The target is a type II toxin-antitoxin system toxin of the RelE/ParE family, from Stenotrophomonas; the sequence used here may be one domain of a longer protein. In such systems, a partner antitoxin normally keeps the toxin in check. The structures discussed below are computer models, and every gain, loss or tie is likewise a calculated estimate, not a laboratory measurement.

Target sequence: MIHDFAYGVGVKIYQVRITASAQGQLDAWEFEHSQKFDWSAADAYIDDFVEDARTLSDNPLRGTLVTVGGNVFRQITGLRTLCRISYDVDEDCAYVDVLDFRRASK

The site combines helices and a strand. Its helices present acidic residues (D27, E30, D43, D47) alongside the aromatics F31 and W39, while V16 and I18 on a strand form a greasy patch with V50.

The binder is an 87-residue minibinder, and it starts as the first baseline.

Starting binder sequence: MEEEYRKQGEKVMDSMKRRVKRRKSLGVDINFDPLLENMEERIEDLIERYKDAEKFKEELHKLGEAFQVALVAEARGKDVDLDELLQ

Predicted starting complex, target first:
């Protein structure tokens, strides 16, 4: 059992991972932006999504539980991108698996 | 002329390294060092070879596109032949 040095019970830090599907979304958006802008502009754009996902290393259980067709997962809204991030938490192994990014609609 | 090309090449190379680093930080457990080393060699070759600024930019862009295709494929466990992509 891993314990952090916060107050009371230990604060658990999770390793944030990305599924092949969610990585494919970021890849597609990165490619699209690279064709329209220089490579640095595409990097900056994608970094915001990555930073929103990285916040899930801390307190990932804060996300709203969502059930779709009997499958349960969690969601947050990213503060940098306003995207909806869907993810699973493995509390035993301290992993977060990012399943999907949905960009904010206009 | 060579100094400007070197600046452009270094900017692209830094972006490639940043994209690899980002994937590693999100749990992609793939060794991208061979890909990055190959790209560094190809960029250096372009800097030394081309004297036409428009041709240099065009070829550097093609390398960037090939790199992105290779990066995405290798992240998914596929082998990619850069020579085939750049034909």
């Amino acid at each position: 059992m891993i314990h952090d040095f916060a107050y009371g019970v230990g604060v658990k830090i999770y390793q944030v991972r990305i599924t092949a599907s969610a990585q494919g979304q970021l890849d597609a958006w990165e490619f699209e932006h690279s064709q329209k802008f220089d490579w640095s502009a595409a990097d900056a754009y994608i970094d915001d999504f990555v930073e929103d996902a990285r916040t899930l290393s801390d307190n990932p259980l804060r996300g709203t539980l969502v059930t779709v067709g009997g499958n349960v997962f969690r969601q947050i809204t990213g503060l940098r991108t306003l995207c909806r991030i869907s993810y699973d938490v493995d509390e035993d192994c301290a992993y977060v698996d990012v399943l999907d990014f949905r960009r904010a609609s206009k | 002329m060579e100094e400007e090309y070197r600046k452009q090449g270094e900017k692209v190379m830094d972006s490639m390294k940043r994209r690899v680093k980002r994937r590693k930080s999100l749990g992609v457990d793939i060794n991208f060092d061979p890909l990055l080393e190959n790209m560094e060699e190809r960029i250096e070759d372009l800097i030394e070879r081309y004297k036409d600024a428009e041709k240099f930019k065009e070829e550097l862009h093609k390398l960037g596109e090939a790199f992105q295709v290779a990066l995405v494929a290798e992240a998914r466990g596929k082998d990619v032949d850069l020579d085939e992509l750049l034909q």

In the starting model, helix 1 of the binder does most of the work. Its R18, R19, R22 and R23 form salt bridges with the target's acids, and its L26 sits against the target's I18 and V50. Helix 3 adds Q68, which hydrogen-bonds to the target's E30 and also touches F31, and V72, which rests on D27.

## Trial 1: R22L, V72L, R76L

On the binder's helix 1, R22 forms salt bridges with the target's E30 and D47 and lies against I46 and V50. On helix 3, V72 rests on D27, and R76 only grazes G24 and D27. Would you expect leucine at all three positions to loosen this binder's hold on the target?

Yes, the predicted hold loosens, and the baseline stays. The model gives no reliable placement for the new leucines. Leucine carries no charge, so losing R22's salt bridges is a plausible cause, though the three substitutions can't be separated.

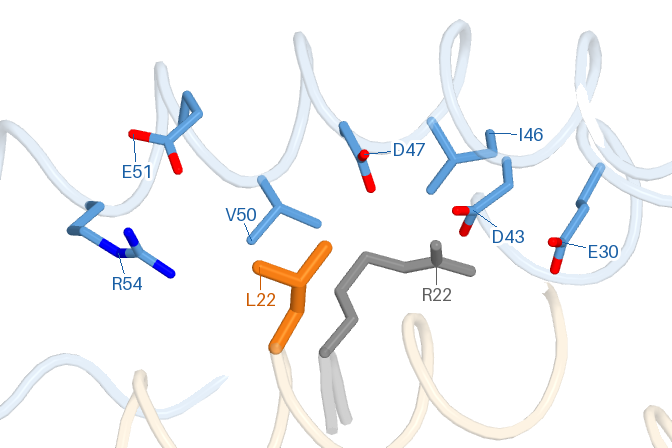
Close-up of R22L, with the old side chain in gray, the new one in orange and target residues including E30, D43, D47 and V50 in blue. These views use one predicted model apiece and draw its polar contacts as dashes; the discussion ignores those that don't recur across predictions.

## Trial 2: R19L, E65Y

R19 is the busiest residue on helix 1: it has salt bridges to the target's E30 and D43, hydrogen bonds to S34 and the backbone of W39, and packing against E30, W39 and D43. E65, on helix 3, makes slight contact with Q35 and W39. Does changing the pair damage binding to the target?

It does; predicted binding suffers, and the baseline is kept. Neither new side chain settles into a position the model trusts. Leucine can't replace R19's polar bonds, which may explain part of the loss, but E65Y could contribute too.

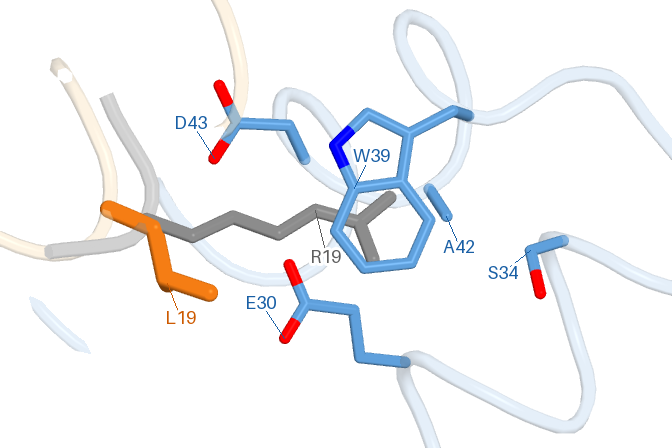
Close-up of R19L, with the target's E30, S34, W39 and D43 among the residues drawn.

## Trial 3: K11E, R19I

R19 has the same contacts as before, since the baseline hasn't changed. K11, also on helix 1, just reaches the target's S40. How does the double substitution compare with the baseline?

It probably underperforms, so the baseline carries on. The new contacts can't be read with confidence. Isoleucine, like leucine, is nonpolar and can't restore R19's hydrogen bonds, while K11E adds negative charge to a binder facing an acidic site. Either could be responsible.

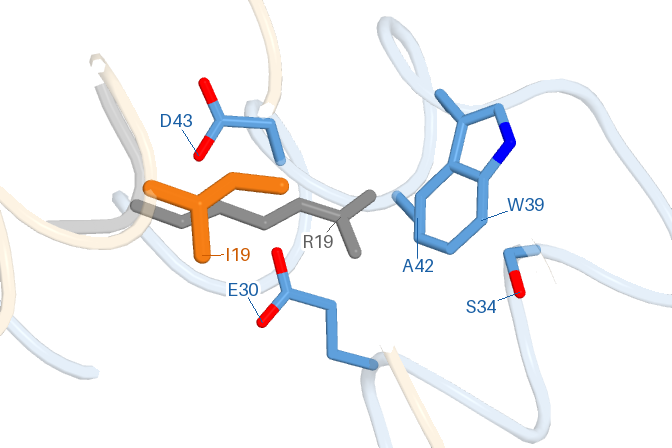
Close-up of R19I, with the target's E30, S34, W39 and D43 among the residues drawn.

## Trial 4: S15K, L26I, G27M

S15 hydrogen-bonds to the target's D43 from helix 1. Near the end of that helix, L26 packs against I18 and V50, and G27, in the following loop, has no lasting contact with the target. If all three were changed, would binding suffer?

Yes, the prediction is that binding would suffer, and the baseline remains. The model is unsure where the new side chains go. Charge alone doesn't explain this, since a lysine at position 15 should suit nearby D43. Replacing a loop glycine with bulky methionine may be costly, but nothing here isolates it.

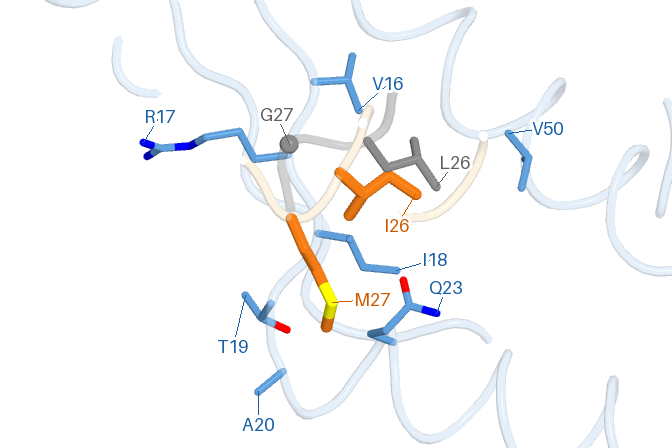
Close-up of L26I and G27M laid onto the earlier design's pose, with the target's V16, I18, Q23 and V50 among the residues drawn.

## Trial 5: G64A

G64 is on helix 3, where it comes only lightly into contact with the target's W39. Alanine adds a single methyl group. Would you expect G64A to loosen the binder's hold?

Yes, it loosens in the prediction, and the baseline is unchanged. No dependable contacts emerge for A64. The extra methyl may crowd the space beside W39, but the old contact was so slight that this is only a tentative reading.

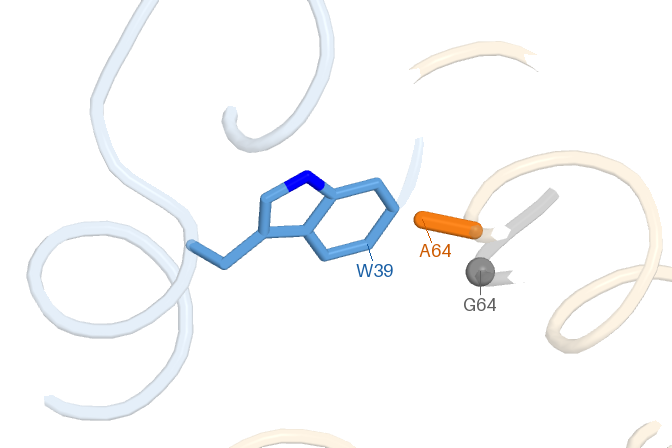
Close-up of G64A beside the target's W39.

## Trial 6: R18N, L26F, Q68F

R18 packs on the target's D43 and forms a salt bridge with D47. L26 covers I18 and V50. Q68, on helix 3, hydrogen-bonds to E30 and packs on E30 and F31. Does this triple substitution damage binding to the target?

It doesn't; predicted binding improves by a large margin, and the triple variant becomes the new baseline. N18 hydrogen-bonds to both D43 and D47, F26 adds V16 to the greasy contacts, and F68 touches D27, E30, F31 and W39. Elsewhere, K11 now packs on S40, and the backbone of H61 hydrogen-bonds to W39. There are losses as well: R19 gives up its salt bridge to D43 and its bond to S34, and S15 trades its hydrogen bond to D43 for packing. Larger aromatic surfaces against greasy and aromatic neighbors probably help, though the share owed to each substitution is unknown.

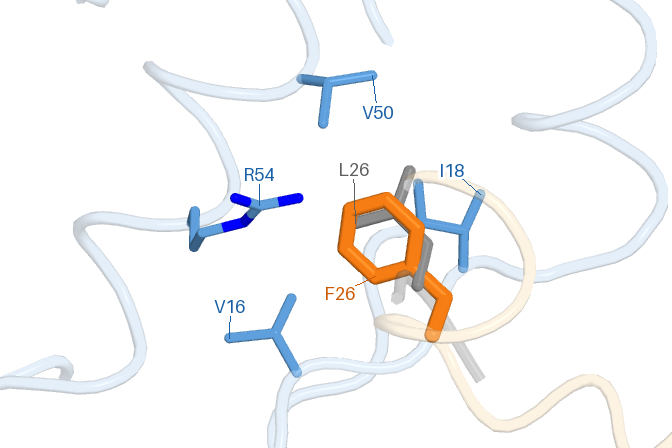
Close-up of L26F, with the target's V16, I18, V50 and R54.

## Trial 7: R19Y

In the new baseline, R19 still packs on the target's E30, W39 and D43, keeps its salt bridge to E30 and hydrogen-bonds to the backbone of W39. How does tyrosine at this position compare?

It probably underperforms the baseline, and by a wide margin, so R19 stays. The model finds no convincing arrangement for Y19. As the only substitution, it carries the whole loss; a bulky aromatic ring may be a poor fit for this largely polar spot.

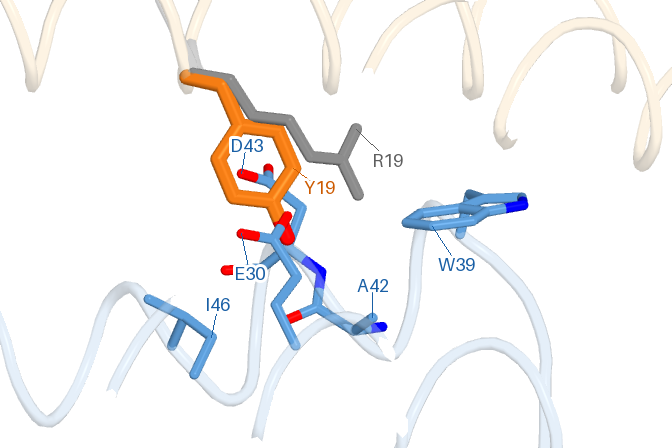
Close-up of R19Y laid onto the earlier design's pose, with the target's E30, W39, D43 and I46 among the residues drawn.

## Trial 8: V69F

V69 is next to F68 on helix 3 but has no lasting contact with the target. If it became phenylalanine, would binding suffer?

No, binding would improve greatly by this estimate, and V69F joins the baseline. F69 now packs on the target's F31, a contact valine doesn't make. The backbone of S25 also gains a hydrogen bond to Q15, and H61 gains one to the backbone of S34. The likely reason is simple: a larger aromatic side chain can reach an aromatic neighbor.

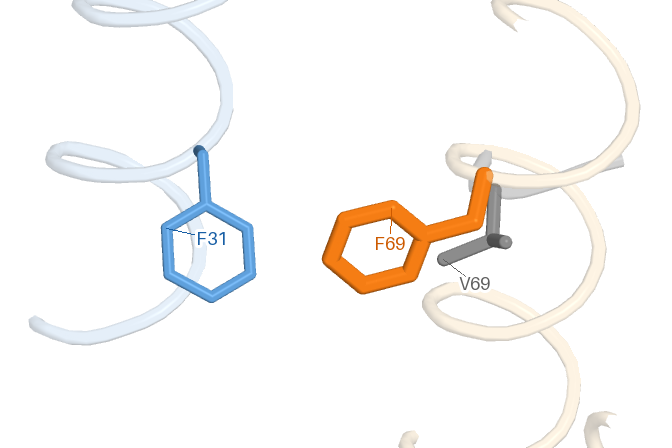
Close-up of V69F beside the target's F31.

## Trial 9: S15A, R19N

S15 now packs on the target's D43. R19 packs on E30, W39 and D43, with a salt bridge to E30 and a hydrogen bond to the backbone of W39. Would you expect this pair of substitutions to loosen the hold?

No, the predicted hold tightens, and the pair enters the baseline. A15 keeps the packing on D43, N19 retains only a hydrogen bond to E30, and R22 adds packing on D47. The gain comes despite fewer contacts at position 19, so the contacts don't fully explain it. Asparagine is small and still polar, which may suit the spot, but S15A could share the credit.

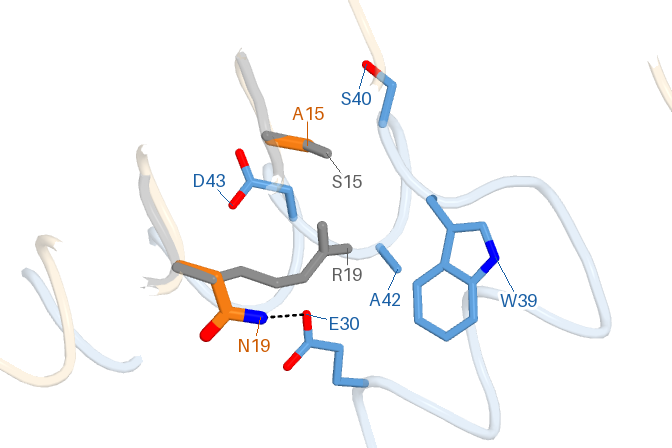
Close-up of R19N and S15A, with the target's E30, W39, S40 and D43 among the residues drawn.

## Trial 10: E58K, E65I

Both residues are on helix 3. E58 has no steady partner on the target, while E65 now packs on F31 and W39. Does changing them together damage binding?

It does; predicted binding suffers badly, and the baseline holds. Neither replacement has a trustworthy position. Isoleucine should tolerate greasy neighbors, so the contacts offer no obvious reason, and the pair leaves open which substitution matters.

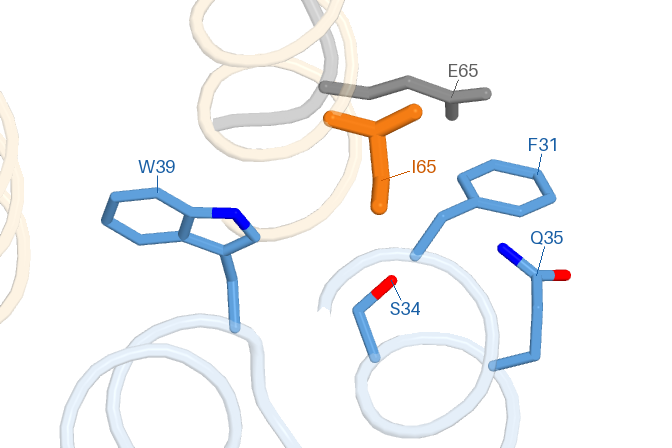
Close-up of E65I, with the target's F31, S34, Q35 and W39.

## Trial 11: N18R, E65L

N18 hydrogen-bonds to the target's D43 and D47 and packs on D43. E65 packs on F31 and W39. N18R restores the arginine of the starting design. How does this pair compare with the baseline?

It probably underperforms by a large margin and is not carried forward. The modelled contacts are too uncertain to interpret. An arginine could still pair with the acids at this site, so charge gives no clear reason for the drop, and blame can't be divided between the two.

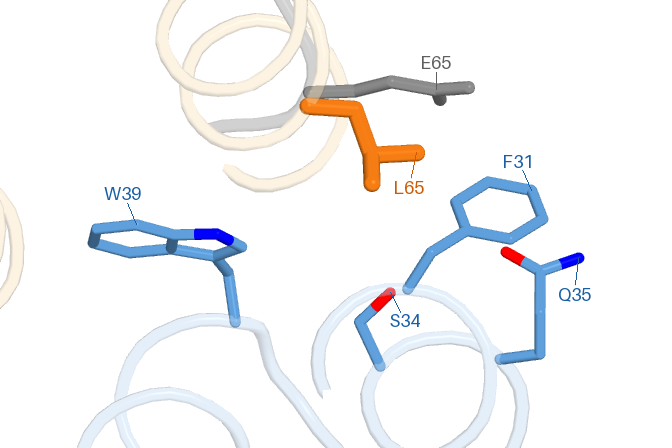
Close-up of E65L, with the target's F31, S34, Q35 and W39.

## Trial 12: R23S, F26W

R23 forms a salt bridge with the target's D27. F26 packs on V16, R17, I18 and V50. If serine and tryptophan replaced them, would binding suffer?

Yes, the computed loss is large, and the baseline stays. The model can't place either new side chain securely. Serine can't form the salt bridge to D27, and tryptophan may be too large for the space phenylalanine fills; the trial doesn't tell these apart.

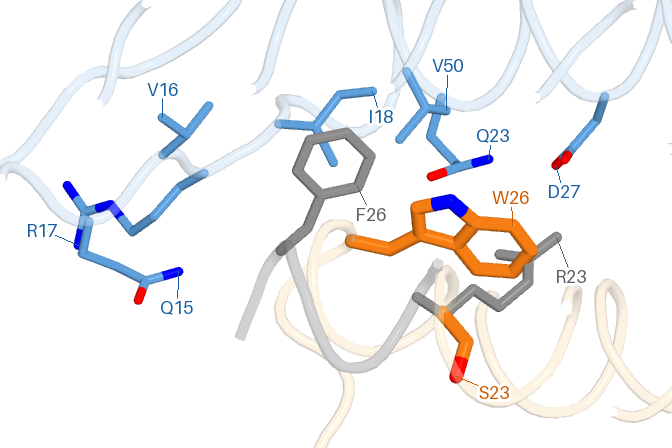
Close-up of F26W and R23S laid onto the earlier design's pose, with the target's V16, I18, D27 and V50 among the residues drawn.

## Trial 13: E65I

Here E65I is tried without E58K. The glutamate still packs on the target's F31 and W39. Would you expect this substitution alone to loosen the hold?

Yes, it loosens greatly in the prediction, and E65 is retained. I65 has no reliable pose. E65I is therefore enough to cause a large loss by itself, though the effect of E58K remains unknown. E65 has no charged partner on the target in the model, so the contacts don't show why glutamate matters.

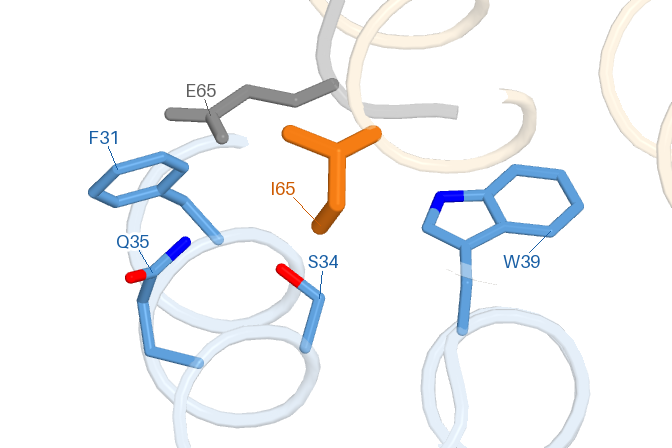
Close-up of E65I alone, with the target's F31, S34, Q35 and W39.

## Trial 14: K11S, F68H

K11 comes only marginally near the target's S40. F68 packs on D27, E30, F31 and W39. Does this pair damage binding to the target?

It doesn't; predicted binding is about the same, and the baseline is left in place. S11 hydrogen-bonds to S40, and H68 keeps D27, F31 and W39 but loses E30. H61 shifts its bonding from the backbone of S34 to Q35 and W39, while E65 loses F31. Histidine is also aromatic, which may be why it holds on to most of phenylalanine's contacts.

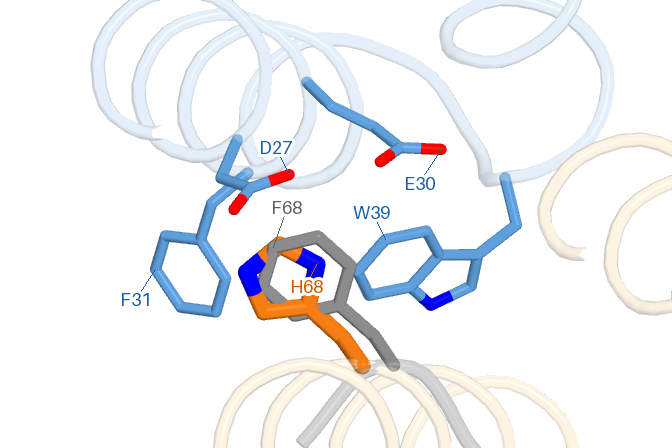
Close-up of F68H, with the target's D27, E30, F31 and W39.

## Trial 15: K11S, N19Y, E65I

K11 makes its marginal contact with the target's S40, N19 hydrogen-bonds to E30, and E65 packs on F31 and W39. How does the triple substitution compare with the baseline?

It probably underperforms by far, and nothing is carried forward. None of the three new side chains is placed with confidence. E65I already causes a large predicted loss alone, so this result says little new about K11S or N19Y.

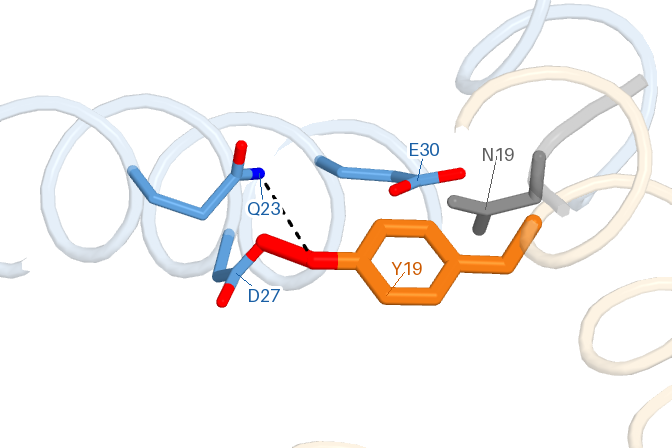
Close-up of N19Y, with the target's Q23, D27 and E30.

## Trial 16: N19R, F69V

N19 hydrogen-bonds to the target's E30, and F69 packs on F31. Both substitutions bring back residues from the starting design. If they were made, would binding suffer?

Yes, binding would suffer severely by this estimate, so N19 and F69 stay. The new poses are unreliable. Valine is smaller than phenylalanine and probably gives up the contact with F31, in keeping with the earlier gain from V69F, but N19R may add to the loss.

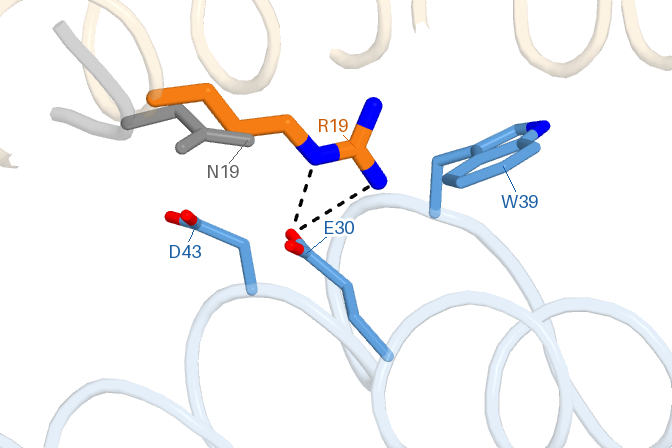
Close-up of N19R, with the target's E30, W39 and D43.

## Trial 17: H61N

H61, on helix 3, uses its side chain to hydrogen-bond to the backbone of the target's S34 and its own backbone to hydrogen-bond to W39, which it also packs against. Would you expect asparagine here to loosen the hold?

Yes, the predicted hold loosens greatly, and H61 stays. This time the new contacts are readable: N61 packs on D38 and hydrogen-bonds to the backbone of W39, but the bond to S34 is gone. Helix 1 is affected too, with A15, M16 and N19 now packing on W39 while A15 and N18 lose D43. Asparagine is smaller and lacks histidine's aromatic ring, so it probably can't hold the same arrangement.

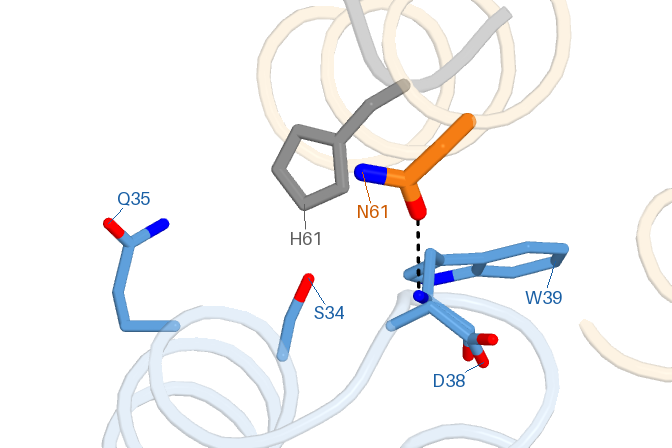
Close-up of H61N, with the target's S34, Q35, D38 and W39.

## What this target wants from a binder

The best design overall is the baseline set in trial 9. It differs from the start by S15A, R18N, R19N, L26F, Q68F and V69F, and its predicted advantage over the start is large.

Final binder sequence: MEEEYRKQGEKVMDAMKNNVKRRKSFGVDINFDPLLENMEERIEDLIERYKDAEKFKEELHKLGEAFFFALVAEARGKDVDLDELLQ

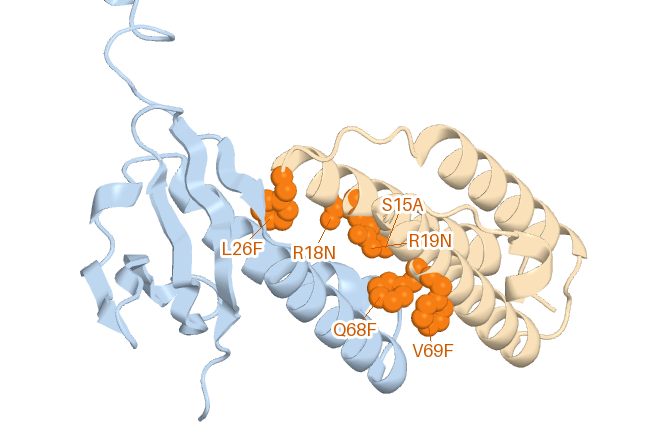
The whole final complex, with the target in pale blue, the binder in pale orange and the side chains that differ from the start shown as orange spheres.

The predictions favor a binder with a polar face and a greasy one. Against the target's acids, helix 1 keeps R22, which pairs with E30, D43 and D47, and R23, which pairs with D27. Their replacements appear only in losing combinations, so support for keeping them is suggestive. Positions 18 and 19 work well as small, polar asparagines in the best design. At 19, leucine, isoleucine and tyrosine all do worse, but only the first tyrosine trial isolates the effect.

At position 26, phenylalanine suits the patch formed by V16, I18 and V50; isoleucine and tryptophan appear only in losing combinations. On helix 3, an aromatic residue is favored at 68, where histidine roughly matches phenylalanine alongside K11S. The case for phenylalanine at 69, facing F31, is stronger because V69F succeeds alone.

The predictions also advise keeping H61 and E65, since H61N and E65I each cause a large loss alone, and leaving G64 as it is. Above all, they caution against assuming that more grease or more charge is always better: E65 resists greasy replacements even beside F31 and W39, and the best design has fewer arginines than the start.